# Binder notes: GTP cyclohydrolase 1 type 2 homolog (Mycobacterium)

The target is the GTP cyclohydrolase 1 type 2 homolog from Mycobacterium; the chain shown may be one domain of the protein. The binder is an 81-residue minibinder.

Target sequence: MSVRLADVIEVLDQAYPPRLAESWDSVGLVCGDPADVVDSVTVAVDATAAVVDEVPEGGLLLAHHPLLLRGVDTVAASTPKGALVHRLIRSGRSLFTAHTNADSASPGSPTRWRRRWV

Starting binder sequence: MPELKFQLLWRPDPGDKEIVIKMAQRFLEALAKRGLIEEEVTPSDFTPYMDYDDDDDDDDDDTFIRIRIKLVPNKDKESDQ

Modelled complex:
């Protein structure tokens, strides 16, 4: 039995609904193939090179801050963000962003799971 | 049974710990709501296992947590009649 990135994305979209993101924001899958198998999730605030190196190969990085906010004209590996994208792709790692939609999804004390939804 | 390994990192900024934990909690709640994990996960489950493995390798700053979550092989589209 294996878990696909697409399966994880469905769960992530439930946890951090994209419709809650501010209009200027950039959330969701940044790079990665939804058909790939994923066996780990690393959660961090920034998708820096140091953080990416801590992600197991083939793993998903769930980052709070968008790496490519405002977009880019290029992902050539000669650019800082392009190098990071290439590093992710070459190692089978994926990157997903939950930013203002993650902030909005917990606007305080959402329904406390008093009995752990049992 | 598949296993999903979680790694929560707040390096290099320890102030990021709360954000990272909240994000992980939301994801784990979503897994539970979909019936994808056997045991319930609560905020207290992110208190690391501190049983006496007060590991000196962790003498670095408190900058990460690792946990393993067993997934139930029960997919959402798999509906019981």
């Amino acid at each position: 039995m294996s878990v696909r990135l697409a399966d994880v994305i469905e769960v992530l979209d439930q946890a951090y609904p994209p419709r809650l993101a501010e209009s200027w924001d950039s959330v969701g899958l940044v790079c990665g193939d939804p058909a790939d198998v994923v066996d780990s999730v690393t959660v961090a605030v920034d998708a820096t090179a140091a953080v990416v190196d801590e992600v197991p190969e083939g793993g998903l990085l769930l980052a709070h801050h968008p790496l490519l906010l405002r977009g880019v004209d290029t992902v050539a590996a000669s650019t800082p963000k392009g190098a990071l994208v290439h590093r992710l792709i070459r190692s089978g790692r994926s990157l997903f962003t939950a930013h203002t939609n993650a902030d909005s999804a917990s606007p305080g004390s959402p329904t406390r799971w008093r009995r752990r939804w049992v | 049974m598949p296993e999903l390994k979680f790694q929560l990192l707040w390096r290099p900024d320890p102030g990021d710990k709360e954000i990272v934990i909240k994000m992980a909690q939301r994801f784990l709640e979503a897994l539970a709501k979909r019936g994808l994990i056997e045991e319930e996960v609560t905020p207290s489950d992110f208190t690391p296992y501190m049983d006496y493995d007060d590991d000196d390798d962790d003498d670095d700053d408190d900058t990460f947590i690792r946990i393993r979550i067993k997934l139930v092989p029960n997919k959402d589209k798999e509906s019981d009649q």

Both the structures and the effects on binding described here are computed from models, and none has been tested by experiment.

## The site

The site joins a strand and a helix of the target. Target residues S40 to A44 form an exposed strand, and the binder's strand 1 (L4 to L9) pairs with it through the backbone. Beside it, the target's helix offers V8, V11 and L12, with E10 and Q14 at its more polar end. The binder's helix 1 (D16 to R34) lies across both: V20 and M23 sit over V43, F27 and L31 meet the target's helix, and R34 pairs with E10. The target's M1 to V3 and its acidic E54 lie at the margins.

## The end of helix 1

The first candidate carries K33→E and D51→R. It ranks better than the starting design and becomes the baseline. Binder residue 33 is near the end of helix 1, where the lysine only grazes the target's Q14; the glutamate hydrogen-bonds to it. R51, in a loop, touches nothing steadily, as D51 did before it. The new polar contact at Q14 may help, but the two replacements are not separated.

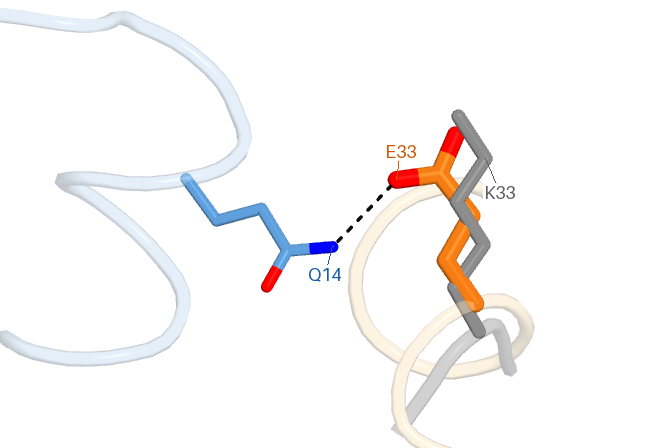
K33→E beside the target's Q14, with the old side chain in gray, the new one in orange and the target in blue. Only one of the repeated predictions is pictured each time, with dashes for its possible hydrogen bonds; the description keeps to bonds found in a majority of the models.

## Strand 1 along target residues 40 to 44

The next candidate combines Q7→F, L31→I and L71→Q, and it ranks worse than the baseline. In strand 1, Q7 hydrogen-bonds through its side chain to the target's T42 and to the backbone of E54. F7 gives up both bonds and packs on S40, T42 and P56 instead, while the backbone pairing with V41 and V43 survives. On helix 1, I31 has only slight contact with V11, and Q71 now rests against M1. The whole pose shifts, so the contacts do not single out a cause.

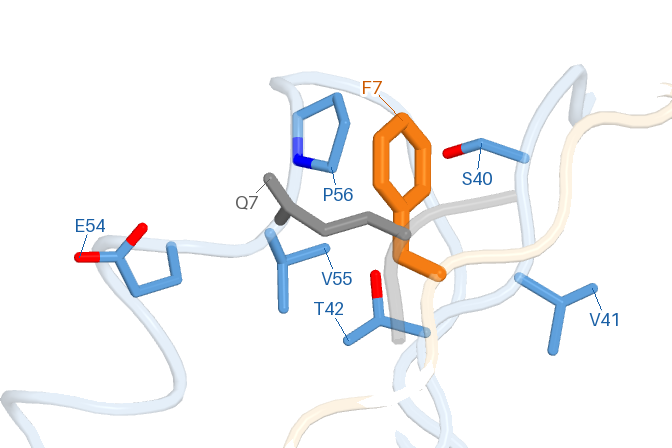
Q7→F near target residues S40, V41, T42, E54, V55 and P56.

K5→S, D16→E and T63→E are tried together, and the score is about level with the baseline, which stays. S5 loses the salt bridge that K5 makes with the target's D39 but keeps the backbone bonds to D39 and V41. E16 still packs on V45 and still sits near D46, a like charge. E63 makes slight contact with A50. Backbone pairing probably matters more at position 5 than the lysine's charge.

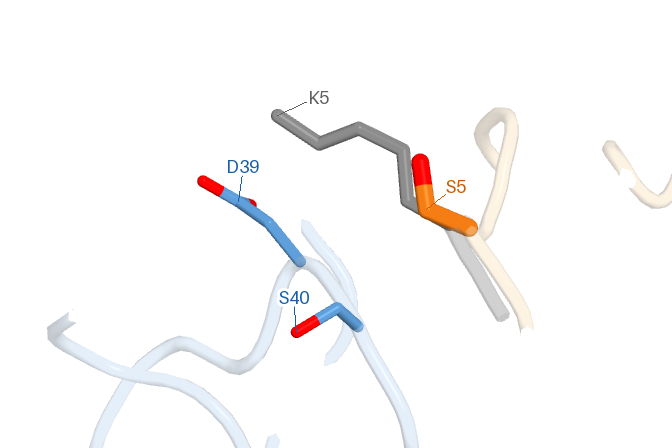
K5→S near target residues D39 and S40.

A candidate with Q7→K, V20→M and M23→V is inferior by the score, and the baseline is kept. K7 forms a salt bridge with the target's E54 but loses the hydrogen bond to T42, and the binder's R11 lets go of E54. On helix 1, M20 holds the same packing on V43 and A44, whereas V23 gains Y16 and loses H64. The shorter valine may fill this pocket less well, though the three replacements cannot be told apart.

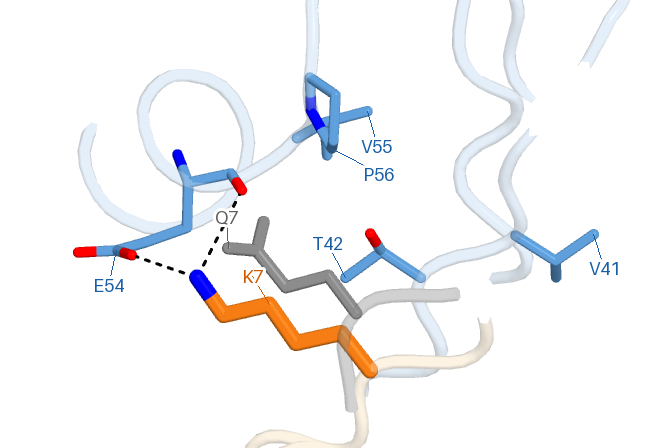
Q7→K near target residues V41, T42, E54, V55 and P56.

## Helix 1 over the hydrophobic patch

P2→L, M23→W and F27→L come next; together they are computed to be strongly unfavorable, and the baseline stands. L27 reaches only L12, where F27 also covers V8 and V11 on the target's helix. W23 trades contact with L62 for contact with Y16, A63 and A102, and L2 keeps its place on M1 and V3. Nearby, I19 comes away from V45 and E33 loses Q14. The smaller side chain at 27 likely leaves greasy surface uncovered, but W23 could be as much to blame.

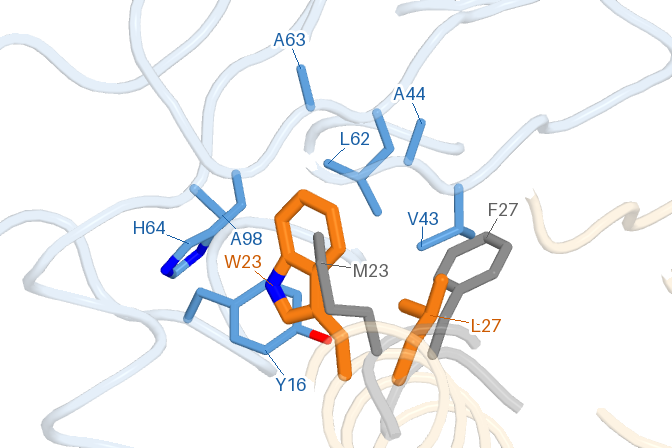
M23→W and F27→L near target residues Y16, V43, A44, L62, A63, H64 and A98.

The pair F6→Y and L31→I ranks far worse than the baseline, which is retained. F6 in strand 1 packs on the target's V41, while Y6 has no steady contact. I31 still packs on V11. The pose shifts, and the binder's P2 and L4 lose some of their hold on the target. Tyrosine's added hydroxyl may suit a greasy neighbor like V41 poorly, though L31→I is not excluded as a contributor.

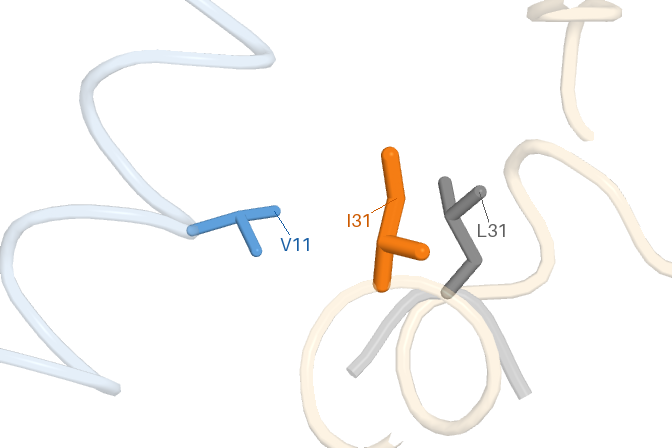
L31→I near the target's V11.

With D16→W and V20→E, the candidate ranks worse, so the baseline does not change. W16 still packs on the target's V45 and removes a negative charge from beside D46. E20 keeps V20's packing on V43 and A44, and adds a hydrogen bond to the backbone of V45. Contact is therefore not lost at either position. One possible reason is the cost of burying a charged glutamate against valine and alanine.

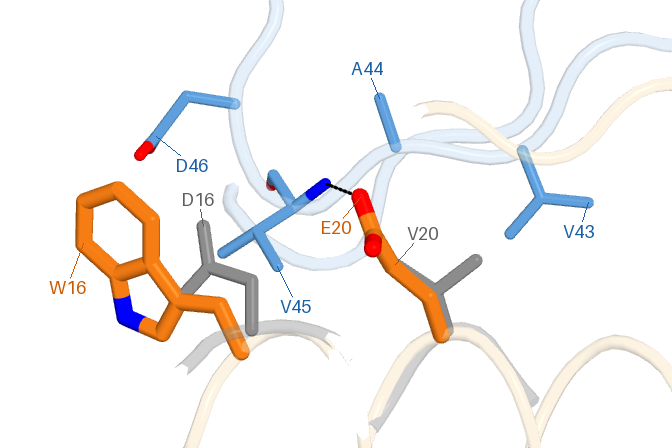
V20→E and D16→W near target residues V43, A44, V45 and D46.

## Strand 1, helix 1 and the C-terminal loop

L9→I, tried alone, scores about the same as the baseline and is not carried forward. Position 9 closes strand 1. The isoleucine keeps the backbone bonds to the target's V43 and the packing on E54, exchanging contact with V51 for contact with T42. The two side chains are equally greasy and similar in size, which fits the small effect.

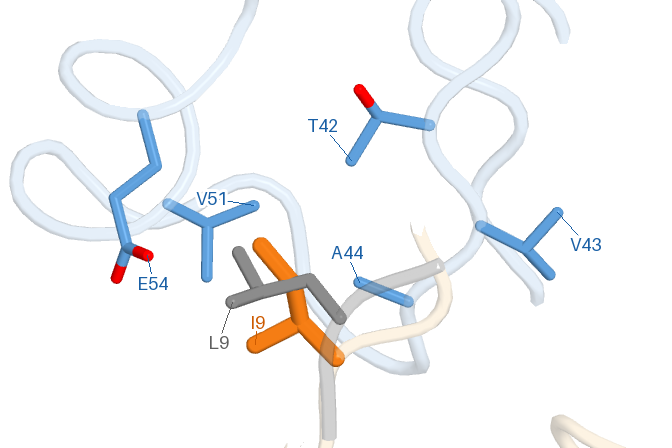
L9→I near target residues T42, V43, A44, V51 and E54.

F27→Y and L31→G make a candidate that is inferior by the score, leaving the baseline in place. Y27 packs on V8, V11 and L12 just as F27 does. G31 scarcely meets V11, and the pose shifts. Glycine has no side chain to cover V11, which probably hurts, although tyrosine's effect is not isolated.

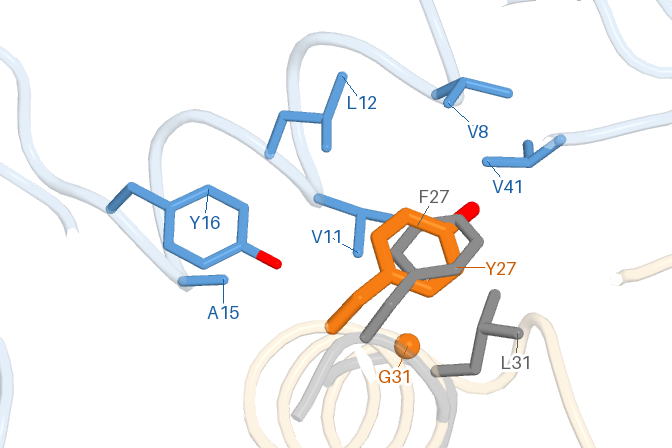
F27→Y and L31→G near target residues V8, V11, L12, A15, Y16 and V41.

L9→I returns with P73→I and K77→F, and this candidate is computed to be favorable: it becomes the new baseline. Binder residues 73 and 77 lie in the C-terminal loop, where neither the proline nor the lysine has steady contact. I73 now packs on the target's V3, and F77 on V3 and D7. Salt bridges from K5 to D39 and from R11 to E54 disappear. Since L9→I alone changes little, the gain more likely involves the new greasy contacts at V3.

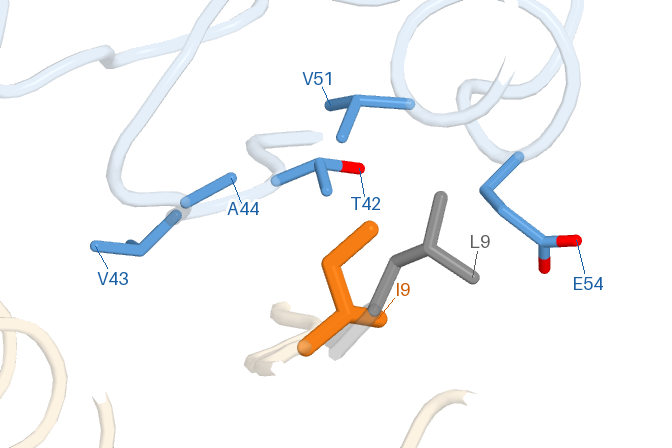
L9→I near target residues T42, V43, A44, V51 and E54 in the candidate that also carries P73→I and K77→F.

## Strand 1 at positions 6 and 7

Q7→I, a single replacement, ranks level with the baseline, which is kept. The isoleucine drops the hydrogen bonds to T42 and to the backbone of E54, but packs on T42 and P56 and keeps the backbone pairing with V41 and V43. Greasy packing seems to make up for the lost polar bonds.

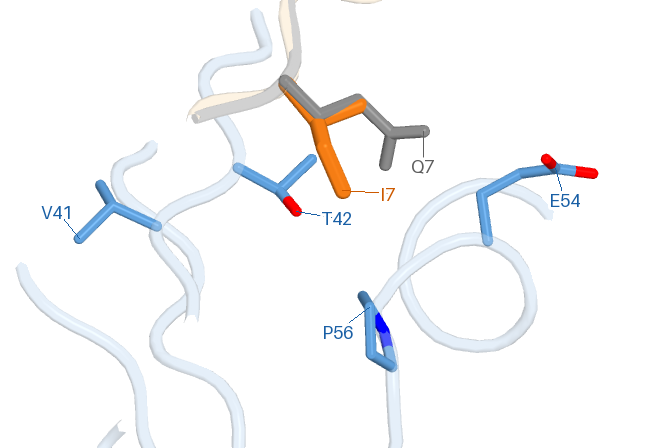
Q7→I near target residues V41, T42, E54 and P56.

F6→G and F77→M give a candidate that ranks far worse, and the baseline remains. G6 hardly meets the target's V41, where F6 packs on both V41 and V43. M77 loses F77's contacts with V3 and D7, and the pose shifts. Losing greasy surface at both places is a likely reason, with the share of each unknown.

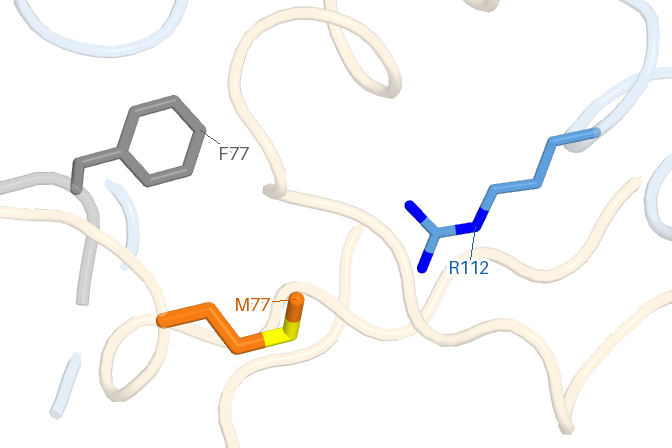
F77→M near the target's R112, with the old binder laid onto the new pose.

Q7→L, again alone, is neither superior nor inferior by the score, and the baseline stays. Like isoleucine, L7 packs on T42 and P56, keeps the backbone pairing and forgoes the side-chain hydrogen bonds. The same exchange of polar for greasy contact would explain the near-even result.

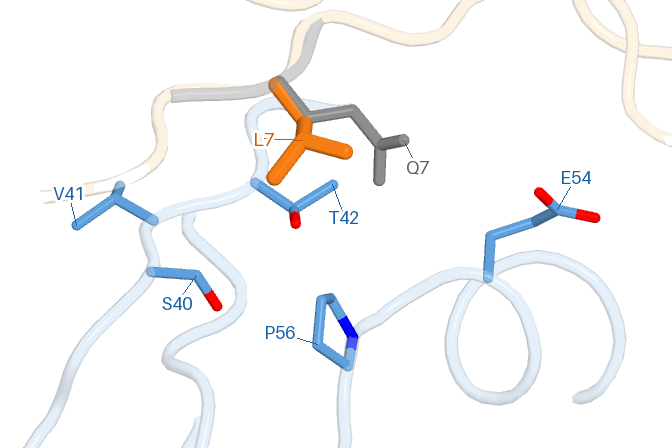
Q7→L near target residues S40, V41, T42, E54 and P56.

## The side facing W117

L8→R and L36→F are computed to be highly unfavorable together, so the baseline is unchanged. L8 packs on the target's W117, while R8 finds no steady partner. F36 gains packing on D7 and V11. The pose shifts: L4 loses D39 and S40, and the binder's I67 now bonds to the backbone of V43. A charged arginine in place of leucine may unsettle strand 1, but the pairing of replacements leaves this open.

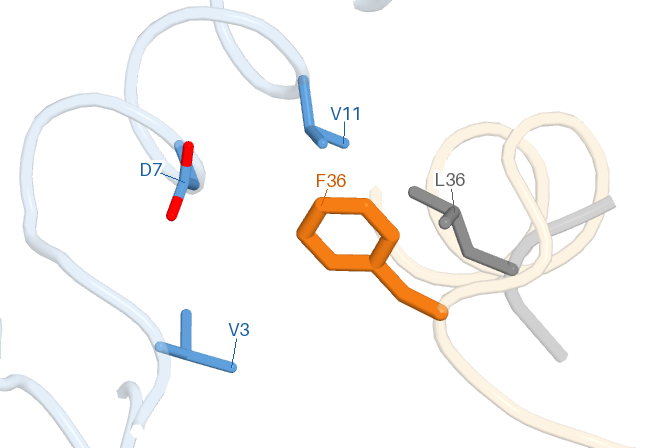
L36→F near target residues V3, D7 and V11.

E40→G and P43→A leave the score about where it was, and the baseline is kept. These loop residues lie near the target's C-terminal end. G40 loses E40's salt bridge with R112, and A43 loses a slight contact with R116. The binder's L8 and F46 also leave W117. Contacts in this region appear to contribute little to the predicted binding.

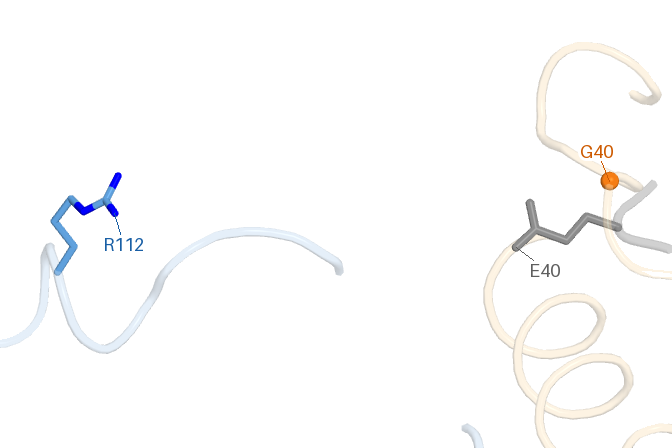
E40→G near the target's R112.

I21→F, made alone, ranks better and becomes the baseline. I21 is on helix 1 and packs on the target's W117; F21 has no steady contact with the target. L8 and F46 lose W117 too. The listed contacts do not explain the gain.

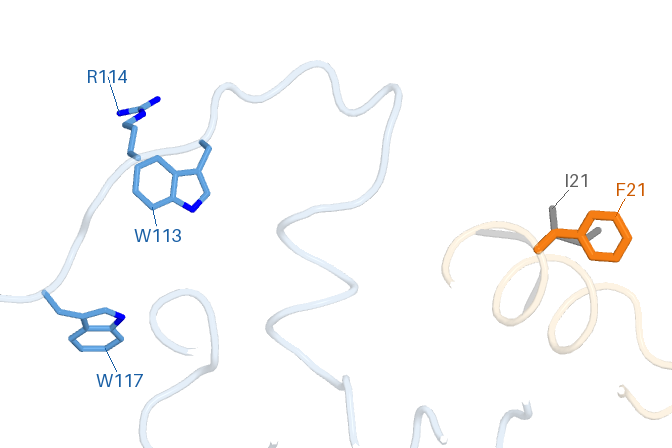
I21→F near target residues W113, R114 and W117.

## The best design

This last baseline is the best design overall, and it ranks far better than the start. It carries K33→E, D51→R, L9→I, P73→I, K77→F and I21→F.

Best binder sequence: MPELKFQLIWRPDPGDKEIVFKMAQRFLEALAERGLIEEEVTPSDFTPYMRYDDDDDDDDDDTFIRIRIKLVINKDFESDQ

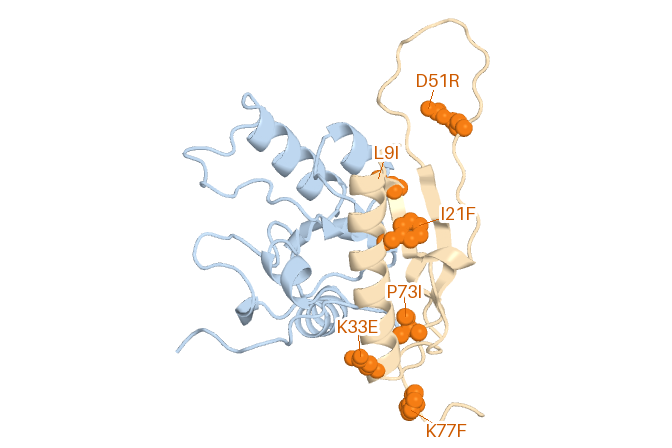
The whole complex, with the target in pale blue, the binder in pale orange and the side chains that differ from the start shown as orange spheres.

## What this target wants from a binder

The predictions favor a strand that pairs with target residues 40 to 44 and a helix that covers the neighboring greasy surface. In strand 1, phenylalanine is favored at position 6; tyrosine and glycine both appear in much poorer candidates, though never alone. Position 7 accepts glutamine, isoleucine or leucine, and position 9 accepts leucine or isoleucine. Serine at 5 is tolerated in company, provided the backbone pairing remains.

On helix 1, the predictions favor keeping V20, M23, F27 and L31 against V43, L62, V8 and V11. Every replacement tried at these four positions ranks worse, but always in combination, so the individual costs are uncertain. Greasy side chains at 73 and 77 look useful beside V3, and glutamate at 33 can bond to Q14. Phenylalanine at 21 is favored on its own, for reasons the contacts do not show.

What to avoid, as far as the predictions go, is a charge at position 20, a glycine at 6 or 31, and arginine at 8, each with the doubt that comes from paired replacements. Contacts with W117 and R112 seem dispensable, and extra contacts by themselves do not guarantee a better score.